Target, 7,8-dihydroneopterin aldolase from Leptonema illini: MADRILIRDLRLRCLIGIHPEERETAQELRIHLTLFTDIRKAAASDFIGDAVDYQKVTEHILDFTETSSRLLLETLIEDMARMILVNFSAVEALQLRVEKPAALPLARFAGIEIERSRADFGI

Starting design, an 87-residue minibinder: SYLERVRAFGQIVMRFAQENVDEYVRQVKALSSPGDRQALLQKWIKRVRKYAEEEAKKKGADETEVELAVMYAVRYLKKKAEKALAQ

Modelled complex:
């Protein structure tokens, strides 16, 4: 029923992890985001004010990762989802995956993928 | 409510950013290399975080409130510096 806005393989640096070296040096995170929304108003008006502005979504994610000192990927992804839903009221739900490529020597990445709606956060 | 707490605490840290933005902008303008400006930004993130953590102890704010407050305060500083450099 809902349309999907896609942001794939967004690469940002972020402090994440519990180990001492991880507290001092930002790591690359790869972010995949699907925003569930209705695009028909923007399609009819051709006005950016009626759209979910995915460039602004990306800017918020950058600000989030640049300032974060969170330890757990679980906390980071949950808070990131909440931040997106709070700031972009036309987004009804999202799928969010965060990959930490440097987490495991024998794996391409370790990561978490969640699905959240506004109801999940009481908003 | 969660949103009310986040907004209230966020305003405390935002006022700190507002009181210090002219100094940040002045320091950014004094630098020409992107690397030096990034290092300056990291120093200011730590300064904003230190203030937010001190205020959180006084107000009973949790770690999530601190994280969001720092994010928005630093975003404000960055946007002011970007505007000033564009002139």
């Amino acid at each position: 029923m809902a349309d999907r806005i896609l942001i794939r393989d967004l690469r940002l640096r972020c402090l994440i992890g519990i180990h001492p070296e991880e507290r001092e040096t930002a790591q690359e995170l790869r972010i995949h985001l699907t925003l569930f929304t209705d695009i028909r108003k923007a399609a009819a008006s051709d006005f950016i004010g009626d759209a979910v502005d995915y460039q602004k979504v990306t800017e918020h994610i950058l600000d989030f990762t640049e300032t974060s000192s969170r330890l757990l990927l679980e906390t980071l992804i949950e808070d990131m989802a909440r931040m997106i839903l709070v700031n972009f009221s036309a987004v009804e739900a999202l799928q969010l995956r965060v990959e930490k490529p440097a987490a495991l020597p024998l794996a391409r990445f370790a990561g978490i993928e969640i699905e959240r709606s506004r109801a999940d956060f009481g908003i | 409510s969660y949103l009310e707490r986040v907004r209230a605490f966020g305003q405390i840290v935002m006022r700190f950013a507002q009181e210090n933005v002219d100094e940040y902008v002045r320091q950014v303008k004094a630098l020409s290399s992107p690397g030096d400006r990034q290092a300056l930004l990291q120093k200011w993130i730590k300064r904003v975080r230190k203030y937010a953590e001190e205020e959180a102890k006084k107000k009973g704010a949790d770690e999530t409130e601190v994280e969001l407050a720092v994010m928005y305060a630093v975003r404000y500083l960055k946007k002011k510096a970007e505007k000033a450099l564009a002139q």

The site on the target comprises helical residues His60, Asp63, Phe64, Glu66, Thr67, Asp79, Arg82, Met83, Val86 and Asn87, with loop residues Ser68, Ser69, Arg70 and Ile123. The starting binder engages it mainly through helix 3, with additional contacts from helices 1 and 2. All structures and outcomes here come from computation, and no affinity has been measured.

Each candidate is made from the incumbent, the best design so far, and compared with it. Mutations always refer to the binder.

## Candidate 1

With p.Val74Ser and p.Arg75Ile in helix 3, predicted affinity decreases sharply. Binder Val74 rests against target Thr67, and Arg75 forms a salt bridge with target Asp63. The candidate cannot be placed reliably, perhaps because it gives up a nonpolar contact and a charge pair together.

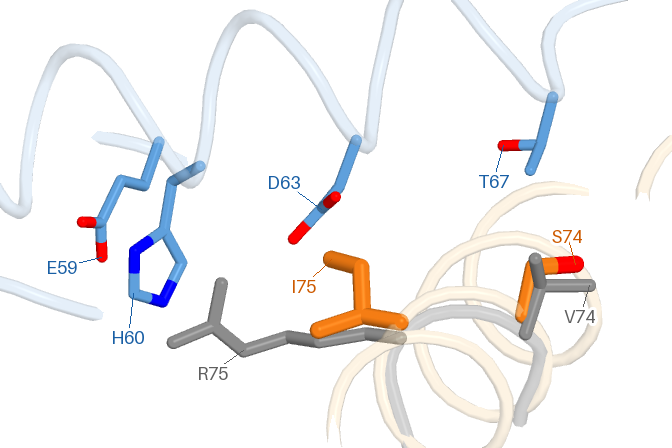
The p.Val74Ser and p.Arg75Ile mutations are overlaid on the incumbent's pose near target His60, Asp63 and Thr67, with old side chains gray, new ones orange and target residues blue. The close-ups each come from a single predicted structure, whose polar contacts are dashed; a bond that most other predictions lack is treated as absent in the text.

## Candidate 2

Combining p.Glu67Gln and p.Met71Leu in helix 3 is predicted to impair binding severely. Binder Glu67 hydrogen-bonds to target Ser69 and pairs with Arg70, while Met71 lies against target His60, Asp63, Phe64 and Met83. The new binding mode is uncertain. Glutamine lacks the charge, and branched leucine may fit less well than flexible methionine.

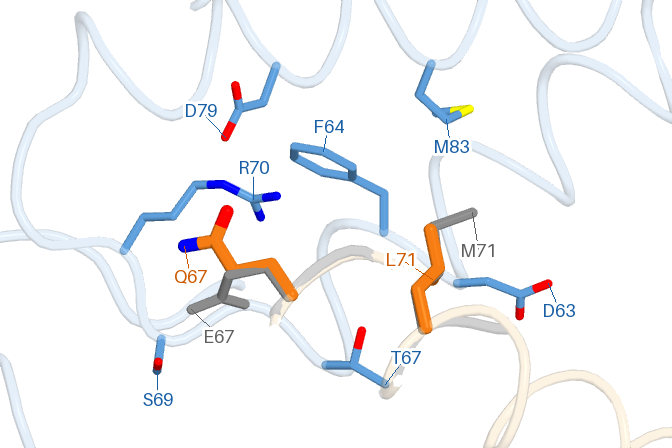
The p.Glu67Gln and p.Met71Leu mutations are overlaid on the incumbent's pose near target Phe64, Ser69, Arg70 and Met83.

## Candidate 3

After p.Thr64Tyr and p.Met71Phe in helix 3, the modelled interface deteriorates greatly. Binder Thr64 only grazes target Asp79 and Arg82, whereas Met71 is central. Two rigid rings may crowd this face, but no dependable complex emerges to confirm it.

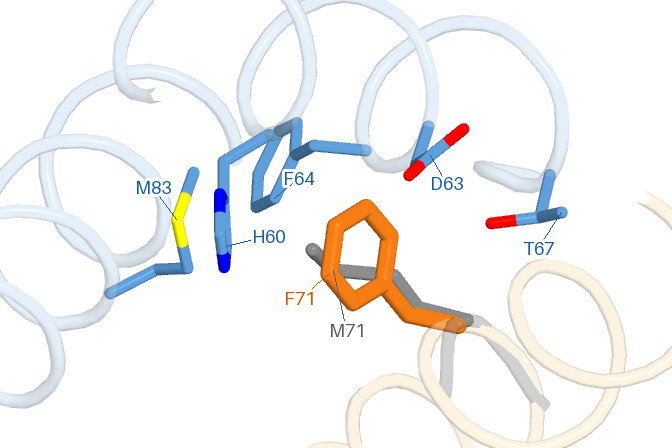
The p.Met71Phe mutation is overlaid on the incumbent's pose near target His60, Phe64 and Met83.

## Candidate 4

With p.Asp22Gly in helix 1 and p.Glu82Lys in helix 3, predicted affinity is higher. Neither position touches the target consistently, before or after. Binder Arg75 gains a contact with target His60, but the contacts do not explain how the mutations help. Both carry forward in the new incumbent.

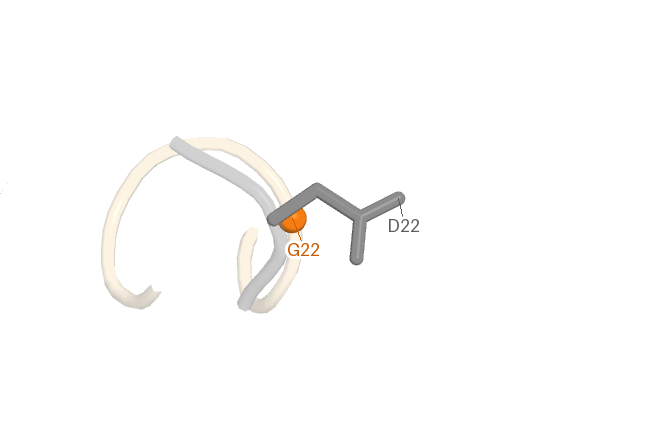
The p.Asp22Gly mutation is shown, with no target residue close enough to draw.

## Candidate 5

On its own, p.Ile45Asn in helix 2 makes predicted affinity much lower. Binder Ile45 sits against target Glu66 and Thr67, and the asparagine variant has no trustworthy placement. A small polar amide probably cannot replace this nonpolar surface.

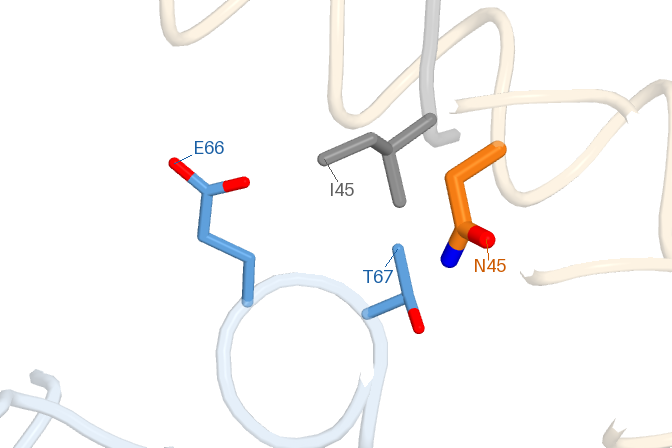
The p.Ile45Asn mutation is shown beside target Glu66 and Thr67.

## Candidate 6

Together, p.Leu3Val, p.Gln42His and p.Glu67His, one in each helix, are predicted to impair binding substantially. Binder residue 3 shifts from target Val86 to Ile123, and residue 42 loses its faint contact with target Glu66. Binder His67 hydrogen-bonds to target Phe64, Thr67 and Arg70, but the Arg70 salt bridge and Ser69 bonds disappear. Binder Gln38 also loses its bond to target Glu66. New contacts elsewhere suggest a shifted, less favorable fit.

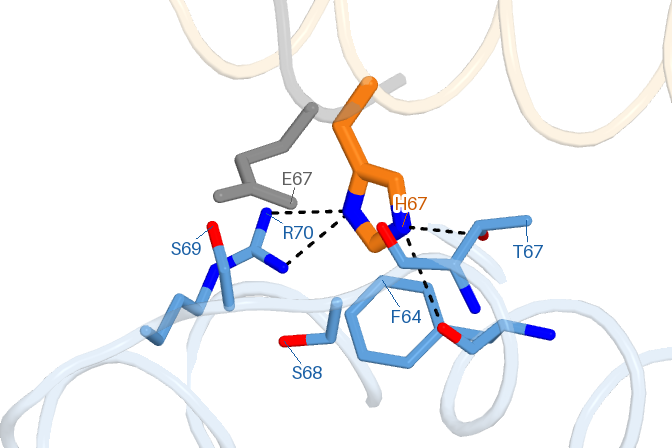
The p.Glu67His mutation is shown with target Phe64, Thr67, Ser69 and Arg70.

## Candidate 7

Predicted affinity decreases steeply with p.Tyr2Gln in helix 1 and p.Arg49Ala in helix 2. Binder Tyr2 leans on target Arg82, and Arg49 hydrogen-bonds to target Ser69 and the Thr67 backbone. Alanine's side chain cannot make these bonds and glutamine has no ring, so either loss could underlie the candidate's poorly defined binding mode.

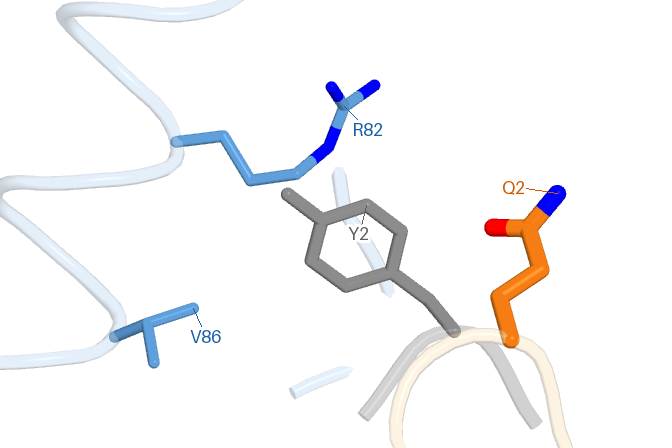
The p.Tyr2Gln mutation is overlaid on the incumbent's pose near target Arg82 and Val86.

## Candidate 8

When p.Met71Phe is made alone, the modelled interface deteriorates. Binder Phe71 still meets target Asp63, Phe64 and Met83 but loses His60. Methionine's flexible chain appears to follow this surface better than a rigid ring does.

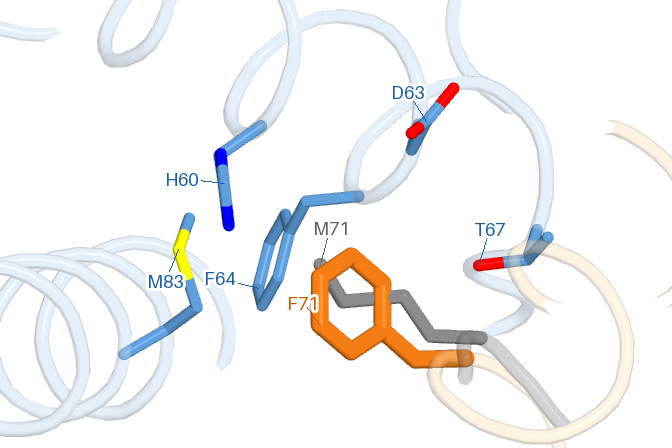
The p.Met71Phe mutation is shown with target His60, Asp63, Phe64 and Met83.

## Candidate 9

The single helix 3 mutation p.Leu68Phe is predicted to improve binding. Binder Leu68 merely brushes target Arg70, whereas Phe68 settles against target Phe64, Asp79 and Met83. The larger ring likely covers nonpolar surface that leucine leaves unused. This candidate becomes the incumbent.

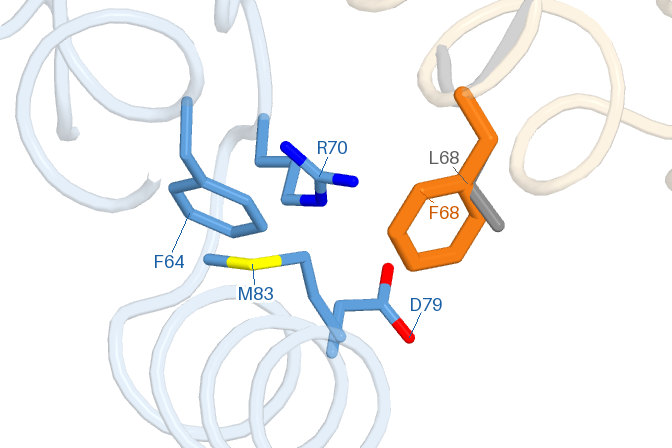
The p.Leu68Phe mutation is shown with target Phe64, Arg70, Asp79 and Met83.

## Candidate 10

Pairing p.Glu67Gln with p.Lys78Ser in helix 3 leaves predicted affinity far lower. Binder Glu67 forms a salt bridge with target Arg70, as Lys78 does with target Asp63 and Glu66. Neutral replacements remove charge complementarity at both ends of the site, a plausible reason why the complex cannot be modelled with confidence.

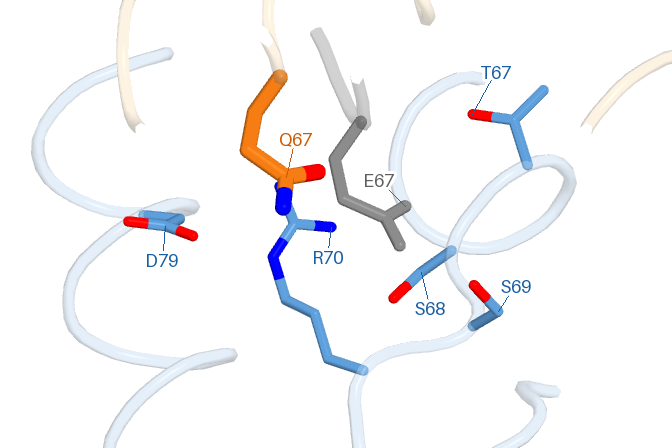
The p.Glu67Gln mutation is shown near target Ser69 and Arg70.

## Candidate 11

With p.Asp62Asn in a loop and p.Glu63Gly and p.Arg75Met in helix 3, the modelled interface improves. Binder positions 62 and 63 make no persistent target contact in either design. Binder Met75 keeps arginine's contacts with target His60 and Asp63, without the salt bridge. Binder Leu3 loses target Val86, and Arg49 and Glu67 each lose a hydrogen bond to target Ser69.

Nonpolar contact may suffice at position 75, and removing two acids may suit a partly acidic site, but no mutation can be credited individually. All three join the incumbent.

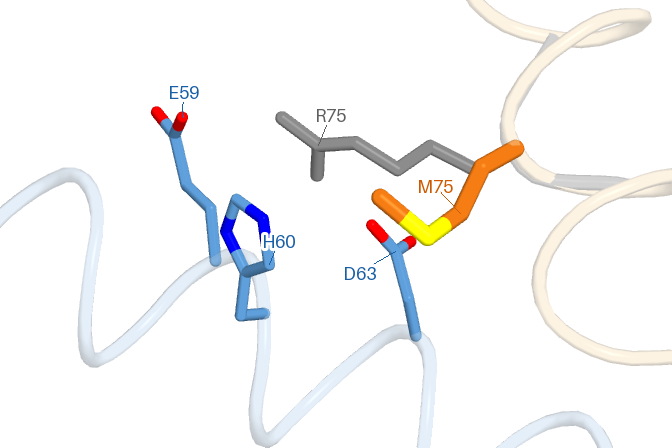
The p.Arg75Met mutation is shown with target Glu59, His60 and Asp63.

## Candidate 12

Introducing p.Arg49Ser, p.Phe68His and p.Met71Val causes the modelled interface to deteriorate severely. Binder Arg49 reaches the target Thr67 backbone, while Phe68 and Met71 share target Phe64 and Met83. No convincing arrangement is found, possibly because serine and valine are too short and histidine too polar for these roles.

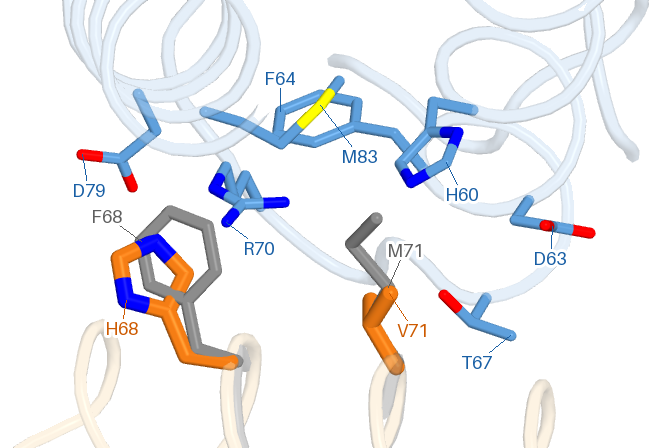
The p.Phe68His and p.Met71Val mutations are overlaid on the incumbent's pose near target Phe64, Asp79 and Met83.

## Candidate 13

For p.Val74Phe with p.Met75Leu, predicted affinity is much lower. Binder Phe74 extends beyond target Thr67 to Asp63 and Glu66, while Leu75 keeps target Asp63 but loses His60. Binder Thr64 gains a hydrogen bond to target Asp79, yet Ile45 loses target Thr67 and Met71 loses target Asp63 and Met83. The bulky ring may wedge its neighbors away from the surface.

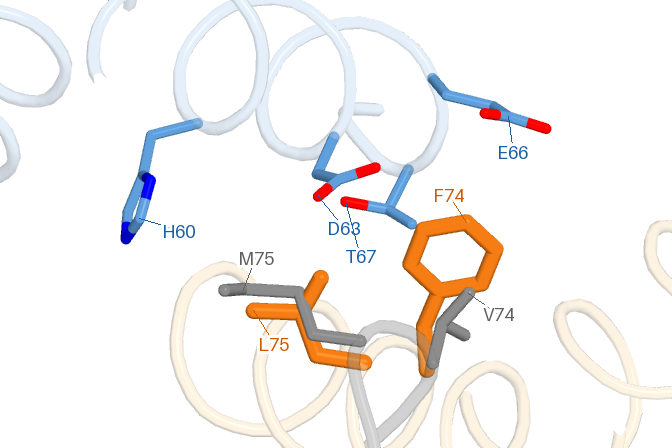
The p.Val74Phe and p.Met75Leu mutations are shown with target His60, Asp63, Glu66 and Thr67.

## Candidate 14

The pair p.Arg49Thr and p.Phe68Tyr is predicted to impair binding. Binder Thr49 loses arginine's hold on target Thr67 and Ser69. Binder Tyr68 hydrogen-bonds to target Arg82 and the Asp79 backbone but leaves Phe64 and Met83, suggesting that its hydroxyl draws the ring off the nonpolar patch. Extra bonds from binder Glu67 to target Ser69 and Arg70 do not appear to compensate.

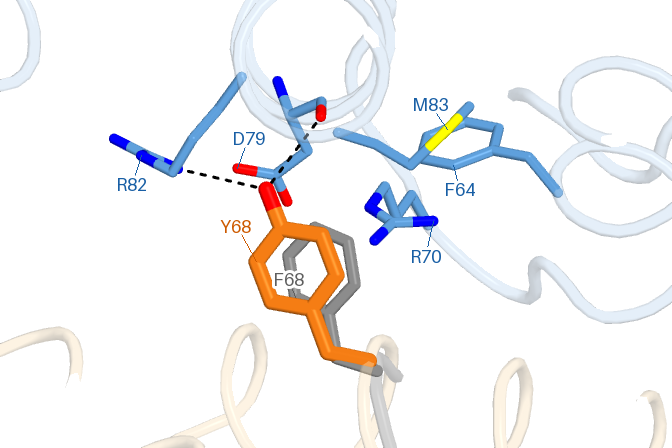
The p.Phe68Tyr mutation is shown with target Phe64, Asp79, Arg82 and Met83.

## Candidate 15

With p.Ile45Thr, p.Arg49Ile and p.Phe68Asp, predicted affinity decreases greatly. Binder Ile45 and Arg49 both engage target Thr67, and Phe68 covers target Phe64 and Met83. The candidate's placement is unresolved. Threonine offers less nonpolar surface, isoleucine has no side-chain hydrogen-bond donor, and aspartate could be repelled by target Asp79.

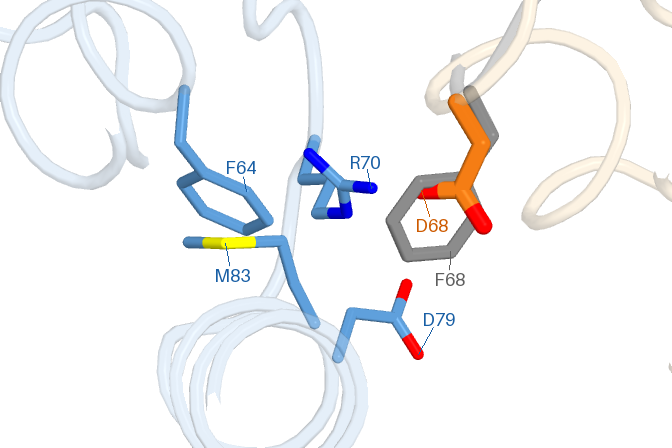
The p.Phe68Asp mutation is shown near target Phe64, Asp79 and Met83.

## Candidate 16

The modelled interface deteriorates with p.Tyr2Arg, p.Met71Phe and p.Met75Arg. Binder Arg2 gains a salt bridge with target Asp79, but puts a positive charge beside target Arg82, to which tyrosine hydrogen-bonds. Binder Arg75 restores the bridge to target Asp63 and bonds to His60. Binder Phe71 keeps methionine's partners, and Phe68 gains target Arg82. Charge repulsion may contribute, as may Phe71, which is unfavorable alone in candidate 8.

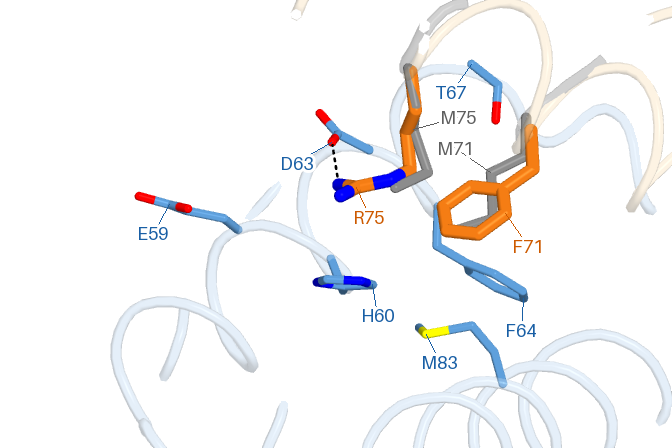
The p.Met71Phe and p.Met75Arg mutations are shown with target His60, Asp63, Phe64 and Met83.

## Final design

Candidate 11 is the best overall, with a confidently modelled interface and much higher predicted affinity than the start. It carries p.Asp22Gly, p.Asp62Asn, p.Glu63Gly, p.Leu68Phe, p.Arg75Met and p.Glu82Lys.

Final sequence: SYLERVRAFGQIVMRFAQENVGEYVRQVKALSSPGDRQALLQKWIKRVRKYAEEEAKKKGANGTEVEFAVMYAVMYLKKKAKKALAQ

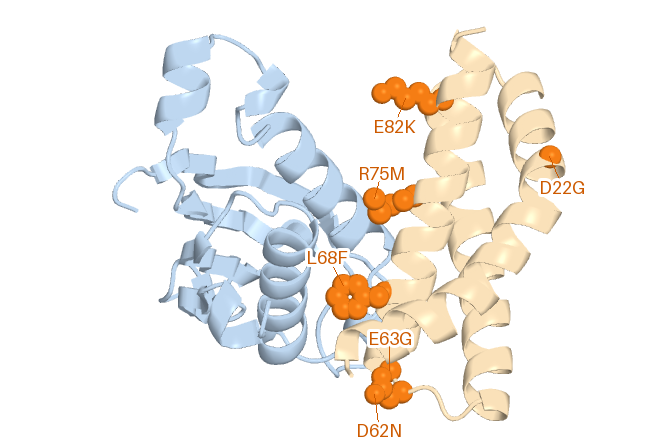
The final complex is shown with the target pale blue, the binder pale orange and side chains that differ from the start as orange spheres.

## What the target favors

The predictions favor a nonpolar center, with binder Phe68 and flexible Met71 covering target Phe64 and Met83, and Ile45 and compact Val74 against target Thr67. Single mutations support the choices at 45, 68 and 71; the other preferences rest on combined changes or contacts alone.

Around this center, the models favor binder Glu67 opposite target Arg70, Lys78 opposite target Asp63 and Glu66, a long hydrogen-bond donor such as Arg49 at the target Thr67 backbone, and Tyr2 against target Arg82. Binder Met75 serves at target His60 and Asp63 without a salt bridge. Binder Gln38 and Tyr72, never varied, hydrogen-bond to target Glu66 and Asn87, respectively.

The predictions argue against polar replacements at binder positions 45 and 68, rings at 71 and 74, shortening Arg49, neutralizing Glu67 or Lys78, and placing positive charge beside target Arg82. Added hydrogen bonds or salt bridges do not by themselves bring higher predicted affinity.